Engineer: An aspartate hemmed in by binder arginines and a tryptophan marks this site on a DUF779 domain-containing protein from Helicobacter. The design is an 85-residue minibinder.

The target sequence is: MTKVQDIEITQEAKDLLAELKAENNDSLILYLSGGCCDGSALLCYEKNDFKLGNSDVLLGIVENVGIYTHISHFSFLKNNTFLLYVENGNGSEYSLEYGKNKYFVLNTNICQKN

The starting binder is: PSEKIERIRELEEELRELERELRRVSEILRRELGPDYLKGGPQLSPKLSPEEFYYAMQWIKIRNEMRQAEVEIRKLEEEIRRELQ

Co-folded model of the target and the binder:
């Protein structure tokens, strides 16, 4: 039922993921806890420190890391374009990249009407 | 090398404190949500009470802090190894 979405990724995001993979045995997961438009956090976890529920679905895959979200949120997001990039500054203290002065952001064209 | 060894000891002491803190939070979560709740990490579910959600997020934060300390220890150990070659 849920179709994996294409997710573009910047070089800066690839580099941050590579750093975190090296630190965490290539065992990462990304979770979108809310909408991309309103600053909802995209959070990075070590795979064994976070359990997906039955209502979580795969949104897409970047650099062999799965990005997941709740199915109700997926229904809103599907069939759009996505960009994974990095912002400077303090992200969420609940995300693995916290403390590196950079954090992941997932953006979609839904919020930027062309 | 002596300063790096002392730093490792400090980080190991921090890890022991974080482990005690994690154990306390884990006991609360297992009591409230069941003995298997934490197998594979906490699940963030709409069914969690605000208090349970808070402790699940604290669990994740403590694990992240432990991983950061573990990474720093490995880095320091590698630096010492290079200095003794």
């Amino acid at each position: 039922m849920t179709k994996v979405q294409d997710i573009e990724i910047t070089q800066e995001a690839k580099d941050l993921l590579a750093e975190l993979k090296a630190e965490n045995n290539d065992s990462l997961i990304l979770y979108l806890s809310g909408g991309c438009c309103d600053g909802s956090a995209l959070l990075c976890y070590e795979k064994n420190d976070f359990k997906l529920g039955n209502s979580d679905v795969l949104l897409g895959i970047v650099e062999n890391v799965g990005i997941y979200t709740h199915i109700s949120h997926f229904s809103f997001l599907k069939n759009n374009t996505f960009l994974l990039y990095v912002e400077n500054g303090n992200g969420s203290e609940y995300s693995l990249e916290y403390g590196k002065n950079k954090y992941f952001v997932l953006n979609t064209n839904i919020c930027q009407k062309n | 090398p002596s300063e790096k060894i002392e730093r490792i000891r400090e980080l190991e002491e921090e890890l022991r404190e974080l482990e005690r803190e994690l154990r306390r939070v884990s006991e609360i979560l297992r009591r409230e949500l069941g003995p298997d709740y934490l197998k594979g990490g906490p699940q963030l579910s709409p069914k969690l009470s605000p208090e349970e959600f808070y402790y699940a997020m604290q669990w994740i934060k403590i694990r992240n802090e432990m991983r950061q300390a573990e990474v720093e220890i490995r880095k320091l150990e590698e630096e010492i190894r290079r200095e003794l070659q």

How do they meet?

Analyst: Every structure here is computed, and each effect on binding comes from a calculated assessment of the interface rather than an experiment. That aspartate is the target's Asp49. A binder loop runs alongside it, using its backbone to hydrogen-bond with target Asn48 and Lys51. The binder's second helix rests on target Tyr45, Tyr94 and Leu96, and forms salt bridges with Glu46, Asp49 and Glu93.

Engineer: What happens with Gly40→Ile and Pro42→Tyr in the binder loop, plus Met57→Leu in the helix?

Analyst: The combination is predicted to be severely damaging. Originally, Gly40 grazes the target from Lys47 to Lys51, Pro42 bonds to the backbone of target Lys51, and Met57 leans on target Tyr94. The candidate has no reliable placement. Larger side chains may crowd the loop, but no single substitution can be blamed.

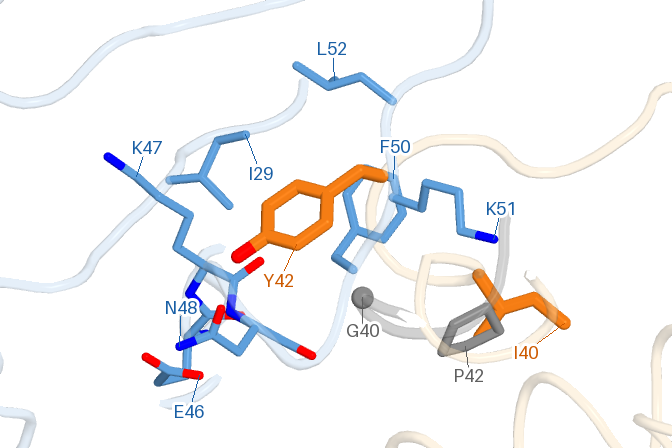
Pro42→Tyr and Gly40→Ile are overlaid near target Asn48, Phe50 and Lys51, with old side chains gray, new ones orange and target residues blue. In every panel, a dashed line is a polar contact in that particular model; the description keeps to bonds found in a majority of the models.

Engineer: And Gly41→Asn alone?

Analyst: It scores far below the start, which remains the current lead. Gly41 makes a main-chain hydrogen bond with target Asn48, and with asparagine no convincing complex emerges. Glycine fits tight spaces and unusual backbone angles, and the loop plausibly needs one of those properties here.

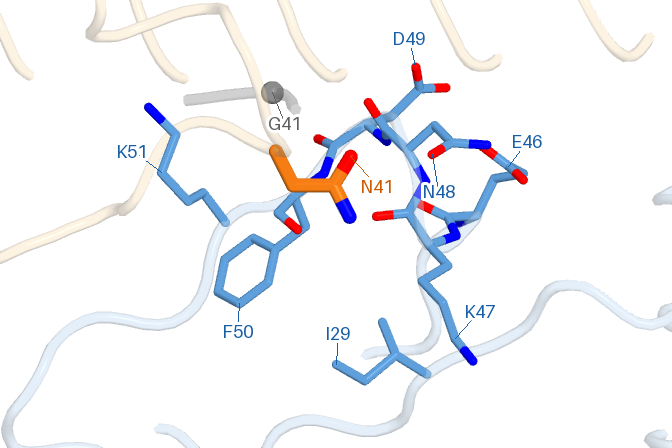
Gly41→Asn is overlaid near target Asn48, Asp49 and Lys51.

Engineer: What about Gly41→Trp, Pro42→Asn and Lys61→Asn?

Analyst: They are expected to hurt badly, leaving the binder's position uncertain. The loop substitutions alter residues bonded to target Asn48 and Lys51. In the helix, Lys61 lies against target Tyr94 and pairs with Glu93, a salt bridge that neutral asparagine cannot make. Any of these could contribute.

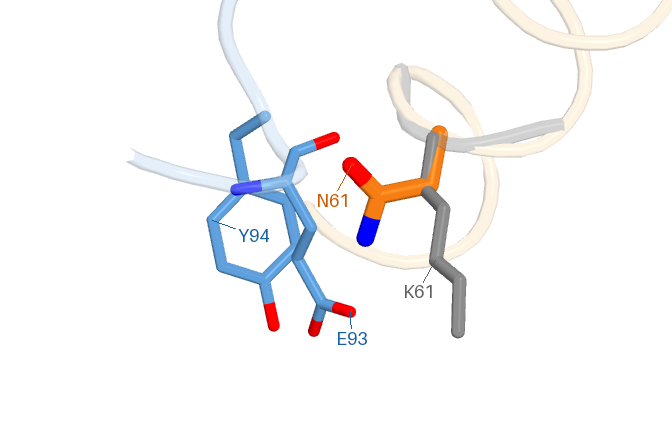
Lys61→Asn is superimposed beside target Glu93 and Tyr94.

Engineer: How do Leu44→Glu, Arg63→Lys and Arg67→Pro fare?

Analyst: This set is predicted to be strongly deleterious. In the current lead, the loop's Leu44 touches target Phe50, while the helix's Arg63 pairs with target Asp49, and Arg67 with Glu46 and Asp49. No dependable arrangement replaces that. A charge beside phenylalanine and a proline within a helix are both plausible liabilities.

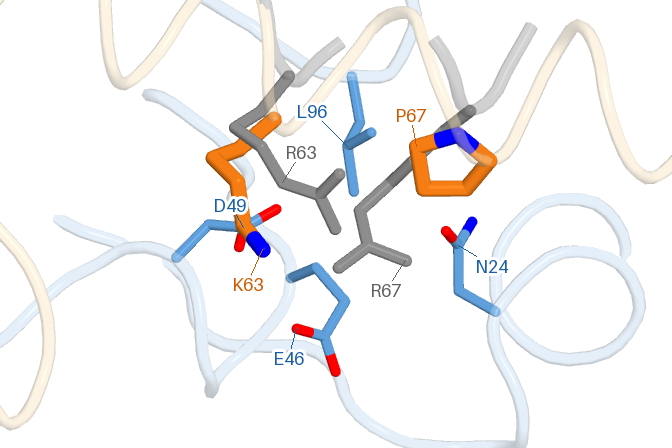
Arg67→Pro and Arg63→Lys are overlaid near target Glu46 and Asp49.

Engineer: Suppose the helix takes Trp59→Phe, Arg63→Gln and Asn64→Val.

Analyst: That scores far below the current lead. Trp59 and Arg63 both rest against target Asp49, while Asn64 hydrogen-bonds to the backbone of target Tyr94 and touches Leu96. Glutamine lacks the charge and valine lacks the amide, but without a credible complex their effects remain guesses.

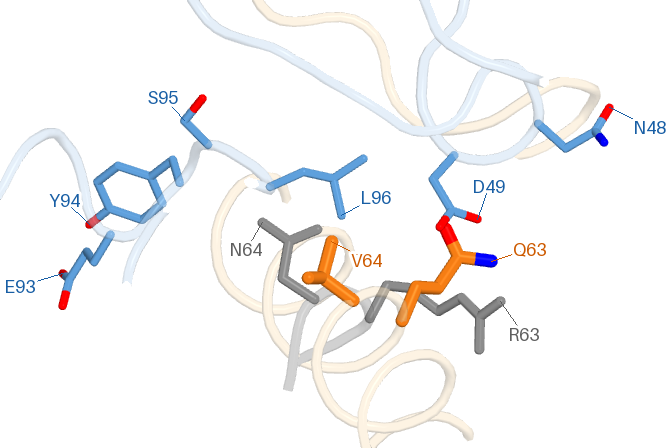
Asn64→Val and Arg63→Gln are superimposed near target Asp49, Tyr94 and Leu96.

Engineer: And Leu38→Glu with Pro42→Asn and Arg67→Leu?

Analyst: Heavy damage is predicted, and the binder finds no settled position. The loop's Leu38 only brushes target Lys51, whereas Pro42 bonds to its backbone. Leucine at 67 cannot form salt bridges with target Glu46 and Asp49, a reasonable suspect that this candidate does not isolate.

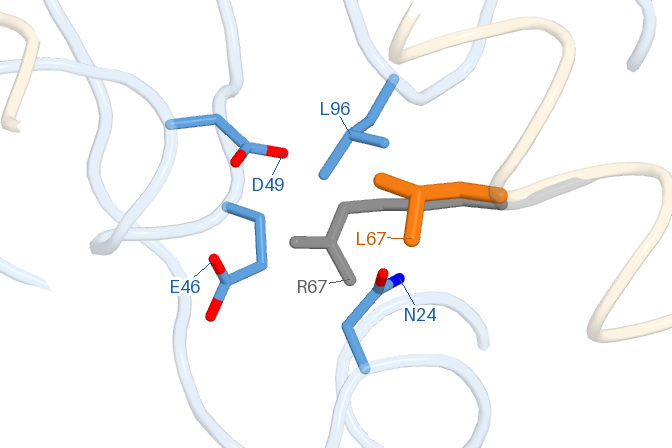
Arg67→Leu is overlaid beside target Glu46, Asp49 and Leu96.

Engineer: What does Lys39→Arg do in the loop?

Analyst: It is predicted to be advantageous, and this candidate becomes the current lead. Either residue hydrogen-bonds to target Lys51 through its own backbone, and both are positively charged. The contacts do not explain the gain.

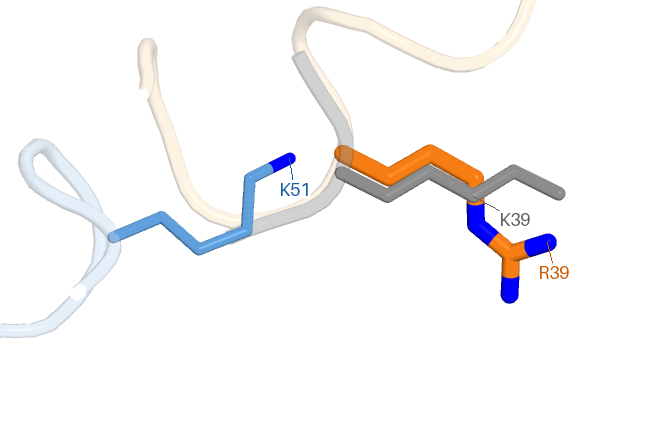
Lys39→Arg is shown with target Lys51.

Engineer: With Arg39 in place, what about Pro42→Val?

Analyst: It is expected to hurt, so it is not kept. The binder adopts a different pose, in which Val42 makes backbone hydrogen bonds with target Asn107 and Thr108 in place of proline's bond to Lys51. Removing proline's ring may free the loop to settle in other ways.

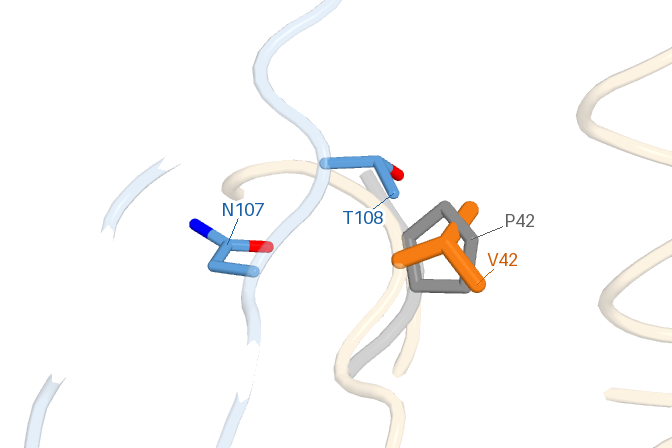
Pro42→Val is superimposed near target Asn107 and Thr108.

Engineer: And Arg67→Lys?

Analyst: That scores far below the current lead. Arginine bridges target Glu46 and Asp49, but lysine holds no lasting contact. The binder shifts, losing a hydrogen bond from its Gln68 to the backbone of target Leu96 and a salt bridge from its Lys75 to target Glu23. Charge alone seems insufficient. Arginine's longer reach and broad, branched tip probably let it engage both acids.

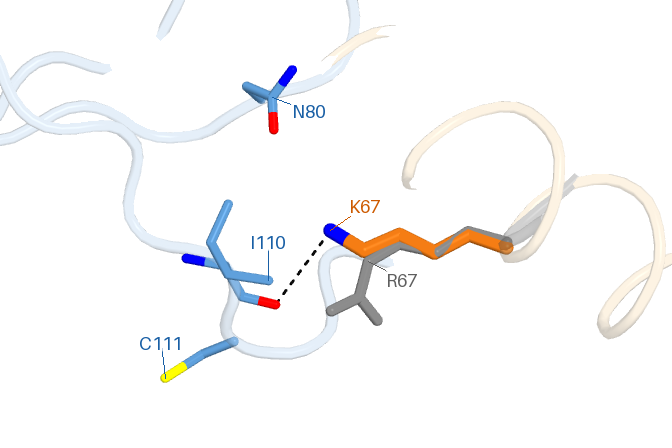
Arg67→Lys is overlaid with target Asn80, Ile110 and Cys111.

Engineer: How does Asn64→Tyr compare?

Analyst: It is predicted to be highly deleterious. Asparagine tucks against target Leu96 while bonding to the backbone of Tyr94, and the tyrosine candidate cannot be placed reliably. An aromatic ring may be too large where the helix comes this close to the target's main chain.

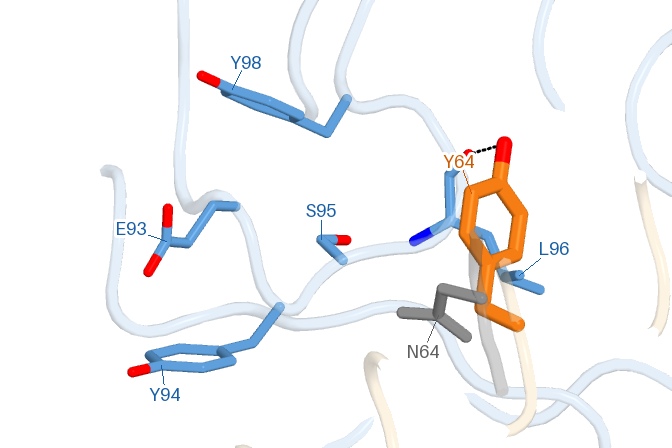
Asn64→Tyr is shown with target Tyr94, Ser95 and Leu96.

Engineer: What about Arg39→Lys, Pro42→Val and Lys47→Glu, all in the binder loop?

Analyst: Together they are predicted to be beneficial, and all carry forward into the current lead. The restored Lys39 keeps its backbone bond to target Lys51. Val42 makes main-chain bonds with target Asp49 as well as Lys51, while position 47 has no persistent contact before or after. Elsewhere, binder Ile60 gains contact with target Tyr94, and binder Gly40 loses a backbone bond to target Phe50.

Valine has the backbone NH that proline lacks, which could account for the new bond. Yet the same substitution is expected to hurt alongside binder Arg39 and Lys47, so its effect appears to depend on context, and the credit belongs to the combination.

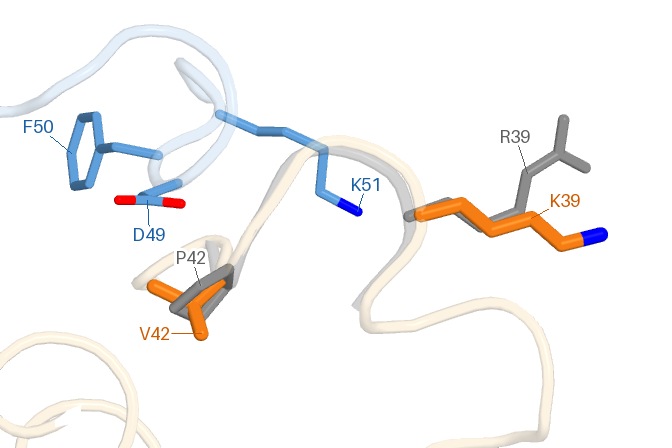
Pro42→Val and Arg39→Lys are shown beside target Asp49, Phe50 and Lys51.

Engineer: From there, what does Asn64→Asp do?

Analyst: It is expected to hurt greatly, with no trustworthy complex. Aspartate is about the size of asparagine, but cannot donate a hydrogen bond to the backbone of target Tyr94. It also brings negative charge near target Asp49 and Glu93. Taken with the tyrosine result, this suggests that position 64 needs both compactness and a neutral donor.

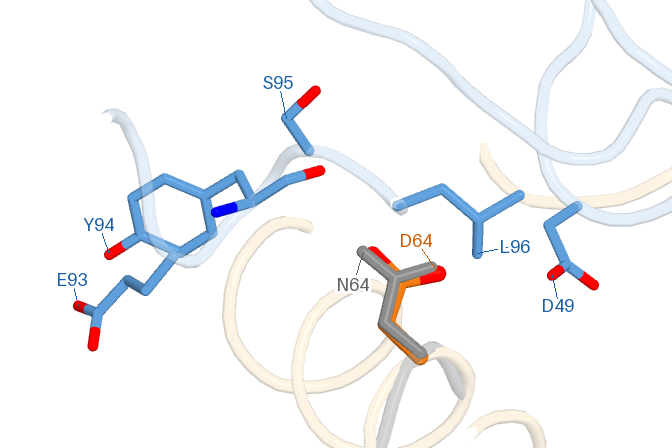
Asn64→Asp is overlaid near target Asp49, Glu93 and Tyr94.

Engineer: And Asp36→Glu, Gly41→Asp and Val42→Ile?

Analyst: This candidate scores far below the current lead and has no clear docking position. Asp36 only skims target Lys51, but Gly41 bonds to target Asn48 and Lys51, and Val42 to Asp49 and Lys51. Losing glycine could be enough, judging by Gly41→Asn, although the other loop substitutions may contribute.

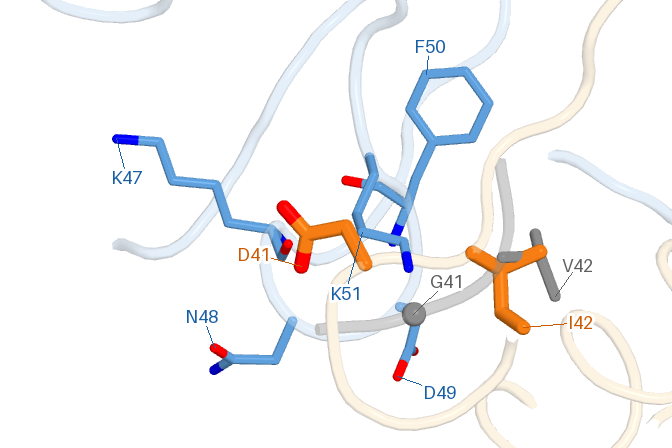
Gly41→Asp and Val42→Ile are superimposed near target Asn48, Asp49 and Lys51.

Engineer: What follows from Ile60→Ala, Lys61→Glu and Arg67→Val in the helix?

Analyst: They are predicted to be very damaging. Ile60 gives up its packing against target Tyr45, Asp49 and Tyr94, and the salt bridges of Lys61 and Arg67 disappear. The binder sits differently, with Ala60 grazing target Leu58, Glu61 against Val4, and Val67 against Ser55, Val57 and Ile71. Presumably the helix no longer complements the original acidic and aromatic surface.

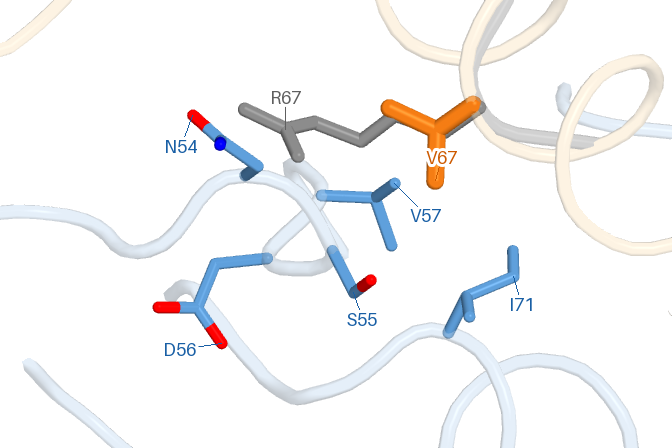
Arg67→Val is overlaid with target Ser55, Val57 and Ile71.

Engineer: How about Tyr37→Glu, Gln68→Glu and Val71→Leu?

Analyst: A strongly deleterious effect is predicted. In the current lead, the loop backbone at Tyr37 bonds to target Lys51. On the helix, Gln68 bonds to the backbone of target Tyr98, and Val71 touches target Glu23. The new contacts are too uncertain to read. Glutamate cannot donate a hydrogen bond as glutamine does, which is one possible cause.

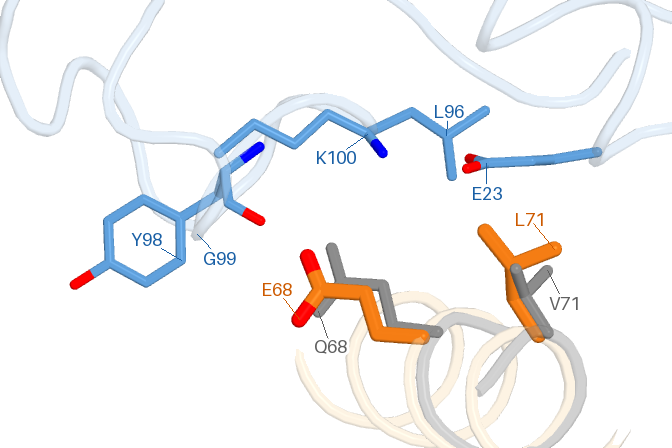
Gln68→Glu and Val71→Leu are superimposed near target Glu23, Tyr98 and Lys100.

Engineer: And Arg67→Leu by itself?

Analyst: It scores far below the current lead, with no well-defined complex. Leucine suits a helix but offers no charge to target Glu46 and Asp49, so the lost salt bridges are the likely explanation.

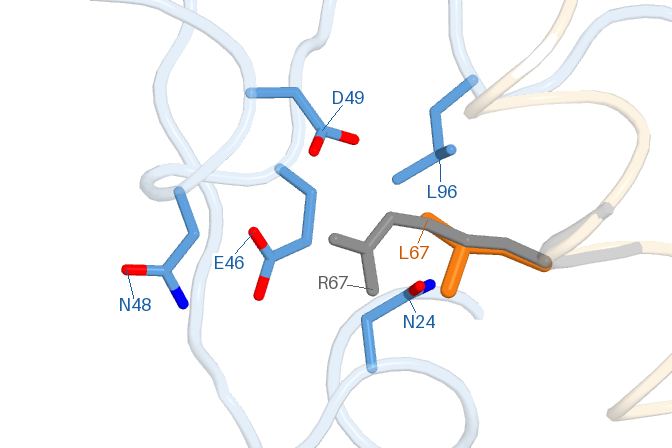
Arg67→Leu is overlaid near target Asn24, Glu46 and Asp49.

Engineer: What about Arg67→Tyr with Asp36→Glu and Leu44→Ile?

Analyst: These are expected to hurt severely, and no placement is convincing. Asp36 is marginal to the interface, Leu44 rests on target Phe50, and tyrosine cannot reproduce arginine's charge pairing with target Glu46 and Asp49. That fits the other results at 67, but leaves the loop substitutions unresolved.

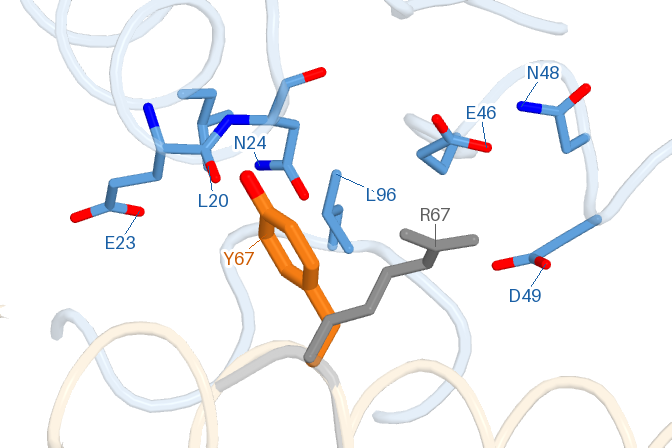
Arg67→Tyr is superimposed beside target Glu46, Asp49 and Leu96.

Engineer: How does Ile60→Val fare?

Analyst: It is predicted to be tolerated, scoring about level with the current lead, which keeps isoleucine. Valine still meets target Tyr45 but no longer packs against Asp49 or Tyr94, suggesting that those extra contacts add little.

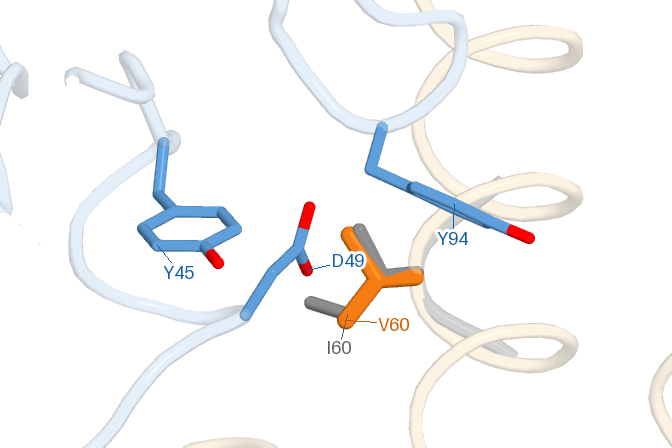
Ile60→Val is shown with target Tyr45, Asp49 and Tyr94.

Engineer: Which design is best overall?

Analyst: It is the candidate made by Arg39→Lys, Pro42→Val and Lys47→Glu. Because position 39 reverts, it differs from the start only by Pro42→Val and Lys47→Glu. It scores far above the start, and its interface is predicted with confidence.

Its sequence is: PSEKIERIRELEEELRELERELRRVSEILRRELGPDYLKGGVQLSPELSPEEFYYAMQWIKIRNEMRQAEVEIRKLEEEIRRELQ

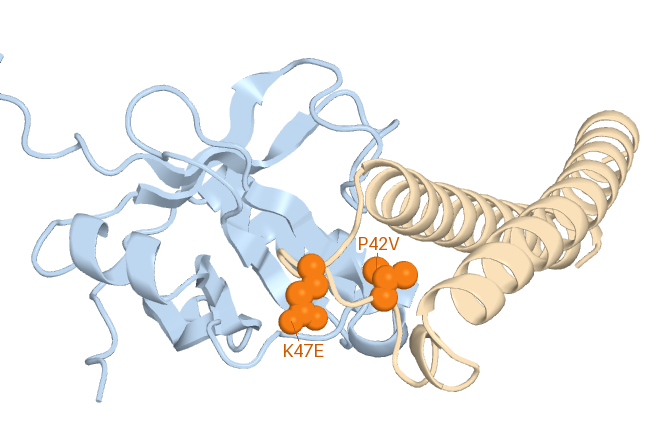
The whole final complex is shown with the target pale blue, the binder pale orange, and the side chains from Pro42→Val and Lys47→Glu as orange spheres.

Engineer: What does this target want from a binder?

Analyst: The predictions favor a loop that bonds through its backbone to target Asn48, Asp49 and Lys51, next to a helix that supplies positive charge. The clearest preferences are glycine at binder position 41, asparagine at 64 for the backbone of target Tyr94, and arginine at 67 for target Glu46 and Asp49. Valine at 42 is favored in the company of binder Lys39 and Glu47. At 60, either isoleucine or valine serves against target Tyr45.

The modelled interface also uses binder Lys61, Arg63 and Lys75 to pair with target Glu93, Asp49 and Glu23, and binder Leu44, Met57 and Trp59 to cover target Phe50, Tyr94 and Asp49, though no candidate isolates their contributions.

The predictions argue against adding a side chain at 41, placing bulk or negative charge at 64, and replacing Arg67. Even close relatives, such as aspartate at 64 or lysine at 67, are expected to hurt badly.